Editing a nanobody against a DUF1826 protein

The surface this nanobody covers is mostly loops, with a few helix and strand residues, and it mixes hydrophobic and charged side chains. It belongs to a DUF1826 domain-containing protein from Gammaproteobacteria. All structures and binding outcomes here come from computation, and none has been measured.

Target sequence: MLALKRRGSARQTVGESSQVLTEVLQDGVNLAVWQRQLPVHVADFAQVLLSLGQPLAESLTLELQPDDDAPALRGLAAACADLQGYEGFICDVRWLVGAYACLLDARRVGLRLRALEGAMCPRFHVDHVPARLICTYAGPGSEWLTAPDAVQVEQLSTGDVAVLKGERWLGNEGQGLVHRSPAVPAGQRRLMLTLDWMA

Starting nanobody: QVQLQESGGGLVQAGGSLRLSCAASGNTSSIRVMGWYRQAPGKEREFVAGIHLVIPYYADSVKGRFTISRDNAKNTVYLQMNSLKPEDTAVYYCAAADFATGPIYWGQGTQVTVSS

Co-folded model of the target and the binder:
């Protein structure tokens, strides 16, 4: 193993504009958070989807063409397509896929949509991917630490869009964002989207 | 396999300039970040600069003095080093990040020596 110099603490950037997500490209930034309010119809759709009580664990591999700024989400949540707000939800997800692909120069994106009753990954960890986009459409957001030894646990709000930089990025060795799944209160569920870079 | 070939190192007086080049060859289809690290004698290898697409980023110690650029047609990155200081003396390594597999590919290194 080649020894690399340990770097000072990474920083996180939080803002109310989607343009904040580009800050993840800066050296020393391991998390960018776009704080937003979901459109009411998207938030309502997510709540109704969860109220149906069925497990949801969908994964798609999305192929993106260089000129394609609005990729088709073939069949995502198709069982819910007749619910009010479905088209708004799909439009939002499509926008996030395009933004992620542009940001990471991704020709192929892995999309996961999960309805969760509890913490999927309850222990603090760092992802082994170049970067991950996450958005929780309903329920509690992911928890994260400003530094590996931080005592204060930070939490994303419902609707926030976050891009987490992993350790495969030059300059980010040992500085991947430390995070975990939140506890989900009894009787509640969480609707979570993740996007990953795929070869 | 990705192979990285550096060039452009040498001896220069403090305040001077050098330009390093690194050409990538082989299966570069998942390479998304290219950049430079350096290793001074007795020290650990440290990040200097990277470039994603055409968007550069820099370690604080070199901001304003070093400029990284990329020729995508040639799969080549450049490091323009200005206002060099003796503390910039190091072996400079080209690096490439493969987003699919995770390992950093390394060049063989080129010596940069800045005399006072």
């Amino acid at each position: 193993m080649l020894a690399l110099k340990r770097r000072g603490s990474a920083r996180q950037t939080v803002g109310e504009s989607s343009q904040v997500l580009t800050e993840v490209l800066q050296d020393g930034v391991n998390l960018a958070v776009w704080q937003r309010q979901l459109p009411v119809h998207v938030a309502d759709f997510a709540q109704v989807l969860l109220s149906l009580g069925q497990p949801l664990a969908e994964s798609l591999t999305l192929e993106l063409q260089p000129d394609d700024d609005a990729p088709a989400l073939r069949g995502l949540a198709a069982a819910c397509a007749d619910l009010q707000g479905y088209e708004g939800f799909i439009c939002d997800v499509r926008w996030l896929v395009g933004a992620y692909a542009c940001l990471l120069d991704a020709r192929r994106v892995g999309l996961r949509l999960r309805a969760l009753e509890g913490a999927m990954c309850p222990r603090f960890h760092v992802d082994h991917v170049p970067a991950r986009l996450i958005c929780t459409y309903a329920g509690p957001g992911s928890e994260w630490l400003t530094a590996p030894d931080a005592v204060q646990v930070e939490q994303l709000s419902t609707g926030d869009v976050a891009v987490l930089k992993g350790e495969r990025w030059l300059g980010n060795e040992g500085q991947g964002l430390v995070h975990r799944s939140p506890a989900v209160p009894a009787g509640q569920r969480r609707l979570m989207l993740t996007l990953d870079w795929m070869a | 396999q990705v192979q990285l070939q550096e060039s452009g190192g040498g001896l220069v007086q403090a305040g001077g300039s050098l330009r390093l080049s690194c050409a990538a060859s082989g299966n570069t289809s998942s390479i998304r970040v290219m950049g430079w690290y350096r290793q001074a004698p007795g020290k650990e290898r440290e990040f200097v600069a990277g470039i994603h697409l055409v968007i550069p980023y820099y370690a604080d110690s070199v901001k304003g003095r070093f400029t990284i650029s990329r020729d995508n047609a040639k799969n080549t990155v450049y490091l323009q080093m200005n206002s060099l200081k003796p503390e910039d003396t190091a072996v400079y390594y080209c690096a490439a990040a493969d987003f699919a597999t995770g390992p950093i590919y390394w060049g063989q290194g080129t010596q940069v020596t800045v005399s006072s």

Numbering runs sequentially along each chain, without an antibody scheme. At the start, the binder's framework lies along the target's N-terminal residues L2 to K5, while its three variable loops, the CDRs, reach the target's R168 to L170, L104, D105 and W197. Each candidate is compared with the baseline, the best design so far. Edited residues always belong to the binder, and the residues they contact belong to the target.

1. S30->N and V33->Q are both in CDR1. S30 grazes the target's W197 and A199, while V33 rests against W169 and L170. The predicted call: better, and both edits enter the baseline. N30 now sits against W197, and Q33 keeps valine's contacts while adding a hydrogen bond to the L170 backbone. Longer polar side chains plausibly reach this surface better, though neither edit is tested alone.

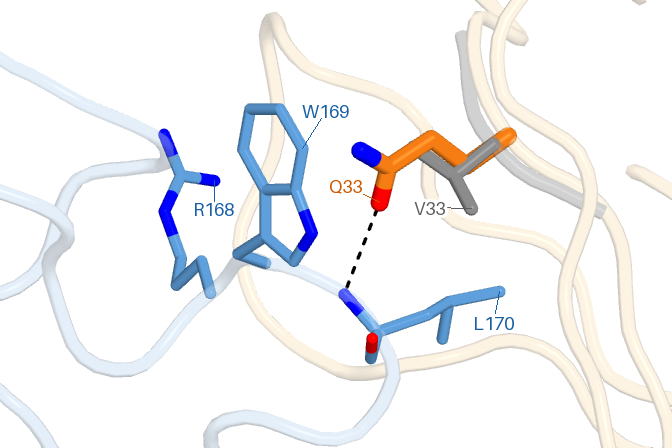
V33->Q beside the target's R168, W169 and L170, with the old side chain gray, the new one orange and target residues blue. These views use one predicted model apiece and draw its polar contacts as dashes; only those that persist from model to model count as bonds in the text.

2. H52->F in CDR2 comes with G102->S in CDR3. H52 hydrogen-bonds to the target's L103 backbone and touches L104 and W169; G102 only brushes R168. The modelled grip loosens, so the baseline stands. F52 trades the hydrogen bond for added contact with L25 and L103. S102 makes a backbone hydrogen bond to R168, while the binder's F99 loses its own. Either edit could be responsible.

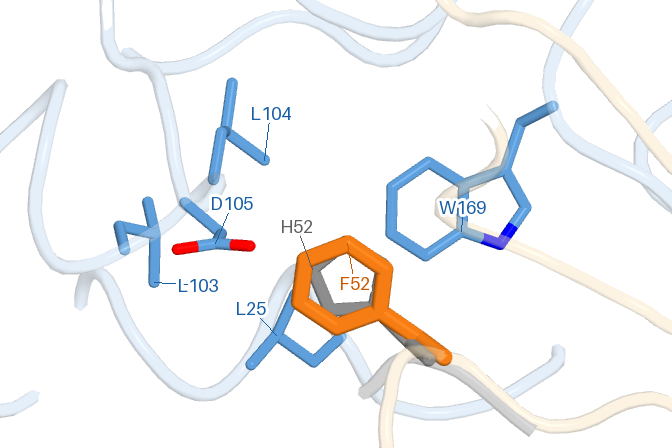
H52->F among the target's L25, L103, L104, D105 and W169.

3. Q33->L is paired with I104->F in CDR3. Q33 touches the target's W169 and L170 and bonds to the L170 backbone; I104 lies against L170 and E173. The pair seems to hurt predicted binding and is dropped. L33 keeps the packing, but its side chain cannot hydrogen-bond, a plausible cost. F104 touches R168 and L170, leaving E173.

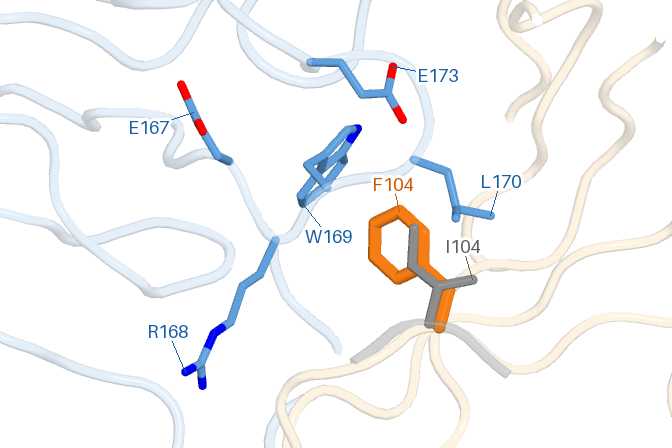
I104->F near the target's E167, R168, W169, L170 and E173.

4. F99->T and I104->N both alter CDR3. F99 nestles against the target's L104, P130 and W197, with a backbone hydrogen bond to R168; I104 meets L170 and E173. In the model, the edits appear strongly detrimental to binding. T99 retains only W197, N104 hardly reaches its neighbours, and the binder's R32 loses its salt bridge to D105. Small polar residues probably leave this hydrophobic surface poorly covered.

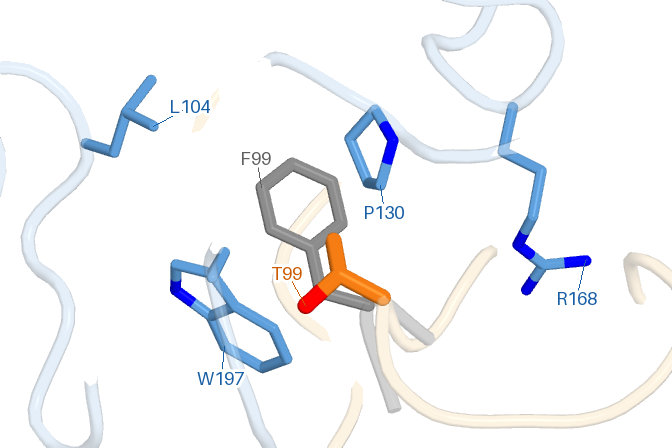
F99->T with the target's L104, P130, R168 and W197.

5. N30->Q accompanies Y57->E in CDR2. N30 touches the target's W197; Y57 lies against D27 and W169 and hydrogen-bonds to the L170 backbone. The variant is expected to lose affinity. Q30 adds contact with A199. E57 gains a salt bridge to K165 and a hydrogen bond to W169, but gives up the bond to L170 and sits near the negative D27. That repulsion may outweigh the gains.

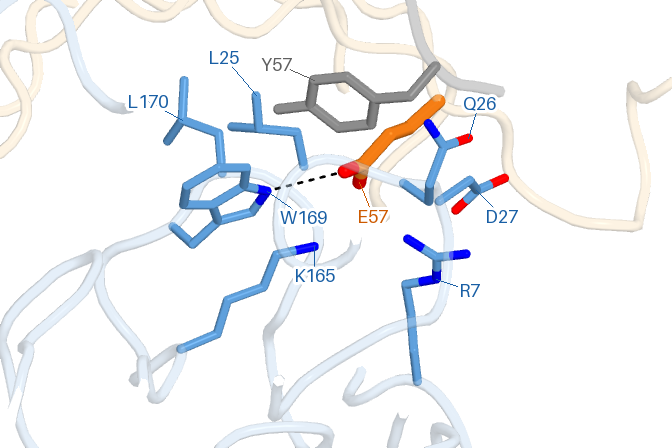
Y57->E amid the target's R7, L25, Q26, D27, K165, W169 and L170.

6. G35->N in CDR1 is combined with F99->H. G35 is only just in reach of the target's L170, while F99 contacts L104, P130, W197 and the R168 backbone or side chain region. The predicted call: far worse. No reliable bound arrangement emerges, so there are no new contacts to read. Crowding at position 35 and a more polar ring at 99 are both possible causes.

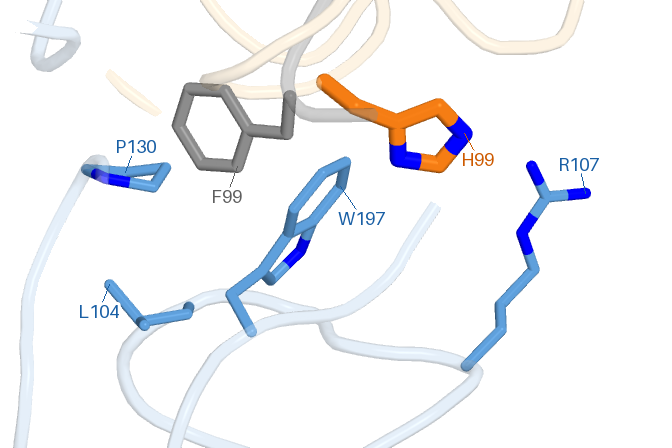
F99->H with the target's L104, R107, P130 and W197.

7. H52->F returns, with P103->E in CDR3. H52 bonds to the target's L103 backbone and touches L104 and W169; the binder's P103 has no consistent contact. The modelled grip tightens, and both edits join the baseline. F52 lies against L25, L104 and W169, a hydrophobic group that should suit phenylalanine. E103 also lacks a steady partner. Elsewhere, the binder's F99 gains contact with W169 and loses its bond to R168. Because H52->F also appears in the unsuccessful candidate 2, the accompanying edit evidently matters, although the contacts do not show why.

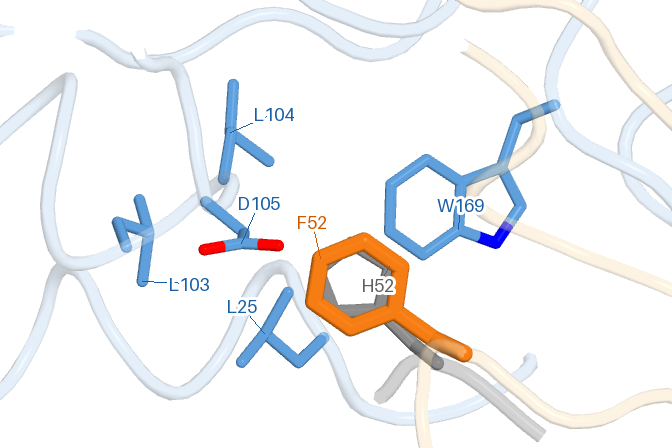
H52->F beside the target's L25, L103, L104, D105 and W169.

8. Y58->K in CDR2 goes with F99->H. Y58 skims the target's R7 and D27; F99 now touches P130, W169 and W197. The pair seems to hurt predicted binding badly. K58 remains marginal, while H99 keeps P130 and W197 but loses W169. With a second large drop involving histidine here, the site seems to prefer a nonpolar ring.

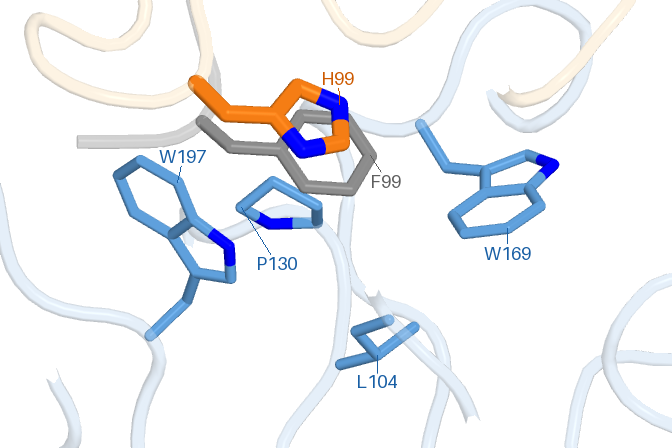
F99->H near the target's L104, P130, W169 and W197.

9. G35->L is joined by A100->E in CDR3. G35 scarcely meets the target's L170, and A100 rests on W197 and A199. The edits appear highly detrimental to computed binding. E100 forms a salt bridge with R108 and touches M198 and A199, but leaves W197. L35 reaches L170, while the binder's F47 and Y57 both lose hold of it. The added bulk may displace existing contacts.

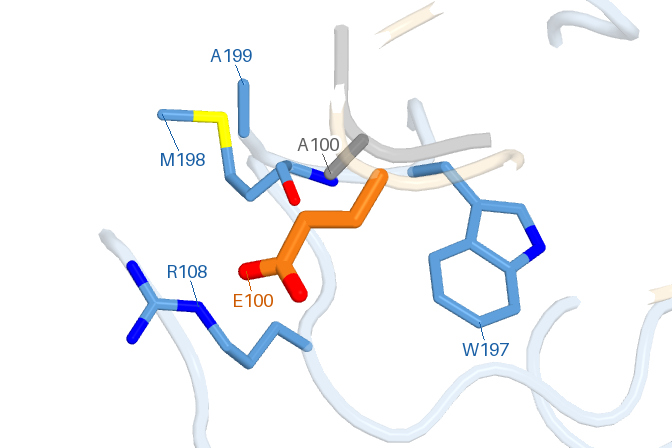
A100->E with the target's R108, W197, M198 and A199.

10. L53->F in CDR2 is paired with A97->L in CDR3. L53 leans on the target's D105, and A97 on L170. The variant is predicted to lose a great deal of affinity. F53 nearly loses D105. L97 spreads across R168, W169 and L170, while the binder's I104 loses R168. A space that fits alanine may be too tight for leucine.

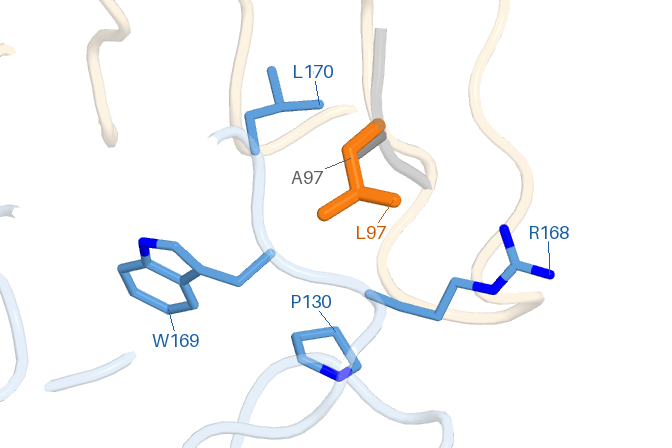
A97->L beside the target's P130, R168, W169 and L170.

11. Y57->D comes with A100->I. Y57 touches the target's D27 and L170 and bonds to the L170 backbone; A100 meets W197 and A199. The computed call: far worse. I100 adds M198. D57 finds a salt bridge with R7, but abandons L170 and puts negative charge beside D27. As with glutamate, a new ion pair seems a poor substitute for tyrosine's contacts.

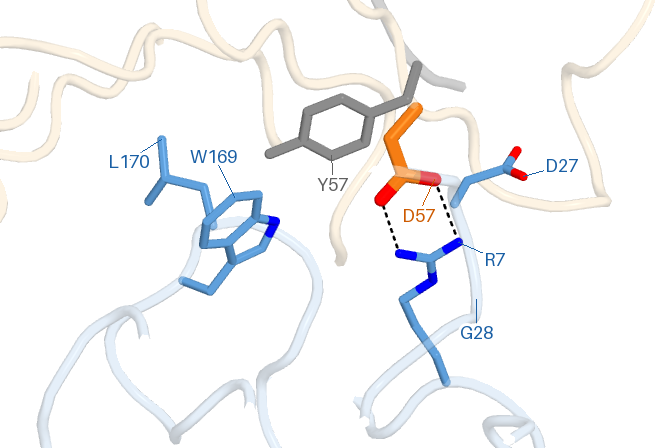
Y57->D near the target's R7, D27, G28, W169 and L170.

12. R32->N in CDR1 is combined with G102->Y. R32 holds the target's D105 through a salt bridge and a hydrogen bond to its backbone, and touches W197, though it sits near the like-charged R107. G102 brushes R168. The predicted grip loosens sharply. N32 keeps only W197, while Y102 gains V129, P130 and a backbone hydrogen bond to R168. Losing D105 is a likely cost, and replacing the flexible glycine may add another.

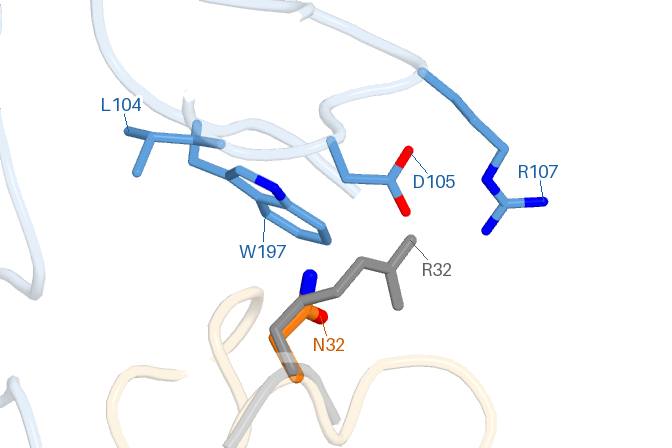
R32->N with the target's L104, D105, R107 and W197.

13. N30->I accompanies L53->N. N30 now contacts both W197 and A199 on the target, and L53 rests against D105. The pair seems to hurt modelled binding. I30 keeps only A199, and N53 exchanges packing for a hydrogen bond to D105. An exposed hydrogen bond competes with water, so it may not repay the lost contacts.

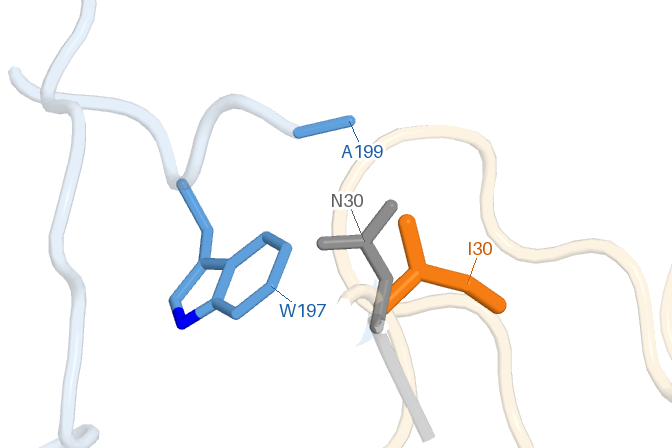
N30->I beside the target's W197 and A199.

14. N30->Y and A97->F introduce aromatic rings. N30 touches the target's W197 and A199, and A97 touches L170. The edits appear severely detrimental to predicted binding. Y30 keeps the same partners. F97 extends to P130 and R168, while the binder's A100 loses W197. Together with candidate 10, this suggests that bulk at position 97 disturbs the fit of CDR3.

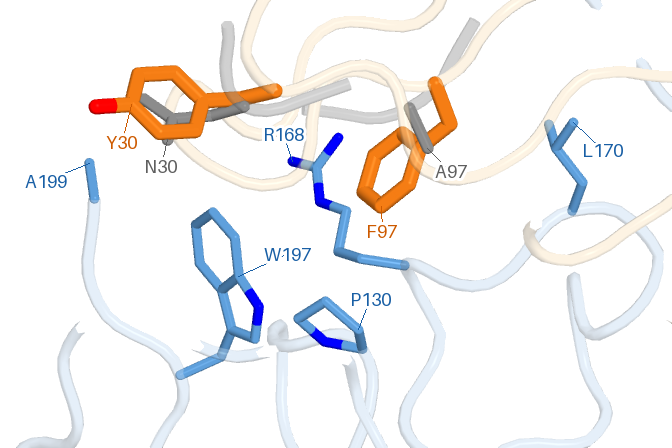
A97->F and N30->Y with the target's P130, R168, L170, W197 and A199.

15. A100->V is paired with I104->F. A100 lies against the target's W197 and A199, and I104 against R168 and L170. The variant is expected to lose affinity. Both replacements keep those partners, although the binder's A95 loses L170. The contacts explain little, but this is the second decline involving F104.

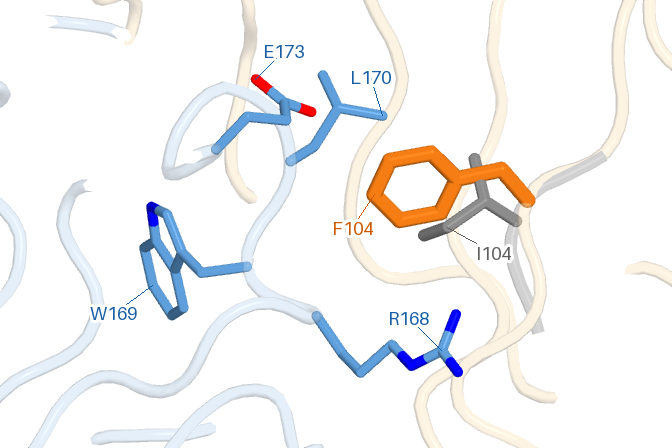
I104->F near the target's R168, W169, L170 and E173.

16. A95->D and F99->L both fall in CDR3. A95 touches the target's L170, while F99 meets P130, W169 and W197. The predicted call: far worse. The model cannot place the binder with confidence. Pressing a charge against leucine could be costly, as could removing the aromatic ring, and this candidate cannot separate the two.

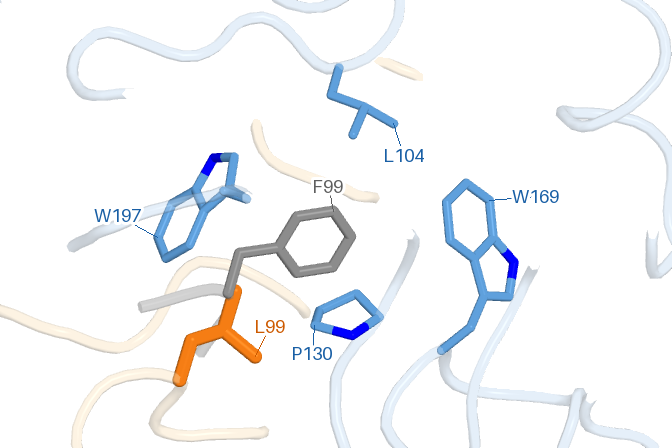
F99->L with the target's L104, P130, W169 and W197.

17. Q33->R comes with L53->V. Q33 contacts the target's W169 and L170 and bonds to the L170 backbone; L53 touches D105. The modelled grip loosens greatly. No dependable complex emerges, leaving the cause uncertain. Arginine may be too long, or unwelcome near the target's R168, and valine may be too short to reach D105.

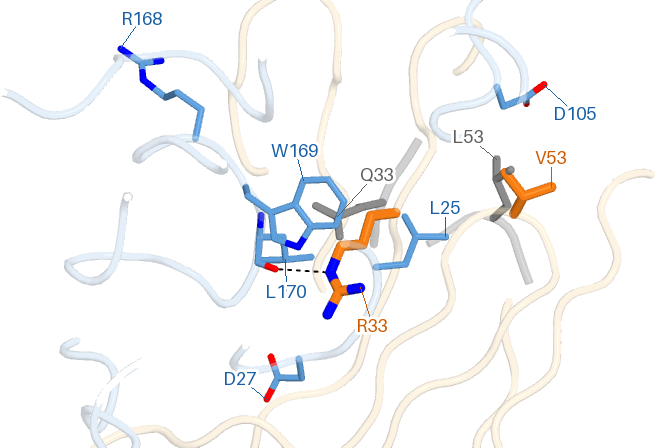
Q33->R and L53->V among the target's L25, D27, D105, R168, W169 and L170.

The best design is candidate 7, which carries S30->N, V33->Q, H52->F and P103->E. It is predicted to bind better than the start, with a confidently modelled interface.

Final sequence: QVQLQESGGGLVQAGGSLRLSCAASGNTSNIRQMGWYRQAPGKEREFVAGIFLVIPYYADSVKGRFTISRDNAKNTVYLQMNSLKPEDTAVYYCAAADFATGEIYWGQGTQVTVSS

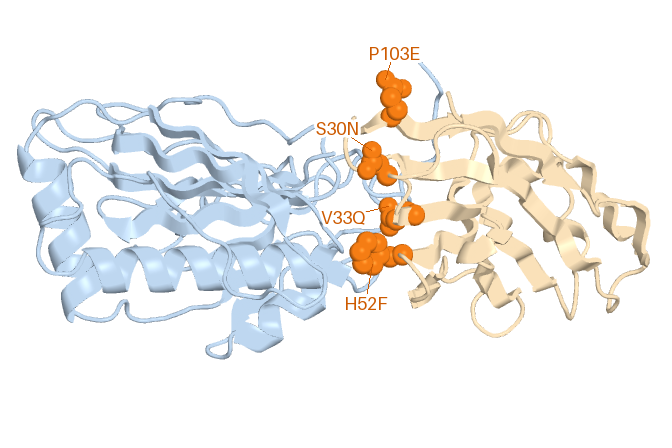
The whole final complex, with the target pale blue, the binder pale orange and side chains that differ from the start as orange spheres.

The predictions favor a binder that surrounds the target's W169 and L170 while also covering W197. Because the edits come in pairs, preferences at individual positions remain inferences. On the binder, the favored side chains are phenylalanine at 99 against the target's P130, W169 and W197, arginine at 32 for D105, and glutamine at 33 and tyrosine at 57 to hydrogen-bond to the L170 backbone. Phenylalanine at 52 suits the hydrophobic patch around the target's L25 and L104, at least alongside the binder's E103. The binder's N30, L53 and I104 complete the fit. Its framework residues Y37 and E44 to F47, never edited, hold the target's N-terminal stretch and the loop around G171.

The predictions also favor keeping the binder's G35, A95, A97, A100 and G102 small. They weigh against acidic residues at 57 near the target's D27, smaller or more polar residues at 99, and added bulk or new salt bridges that come at the expense of contacts with the target's L170 and W197.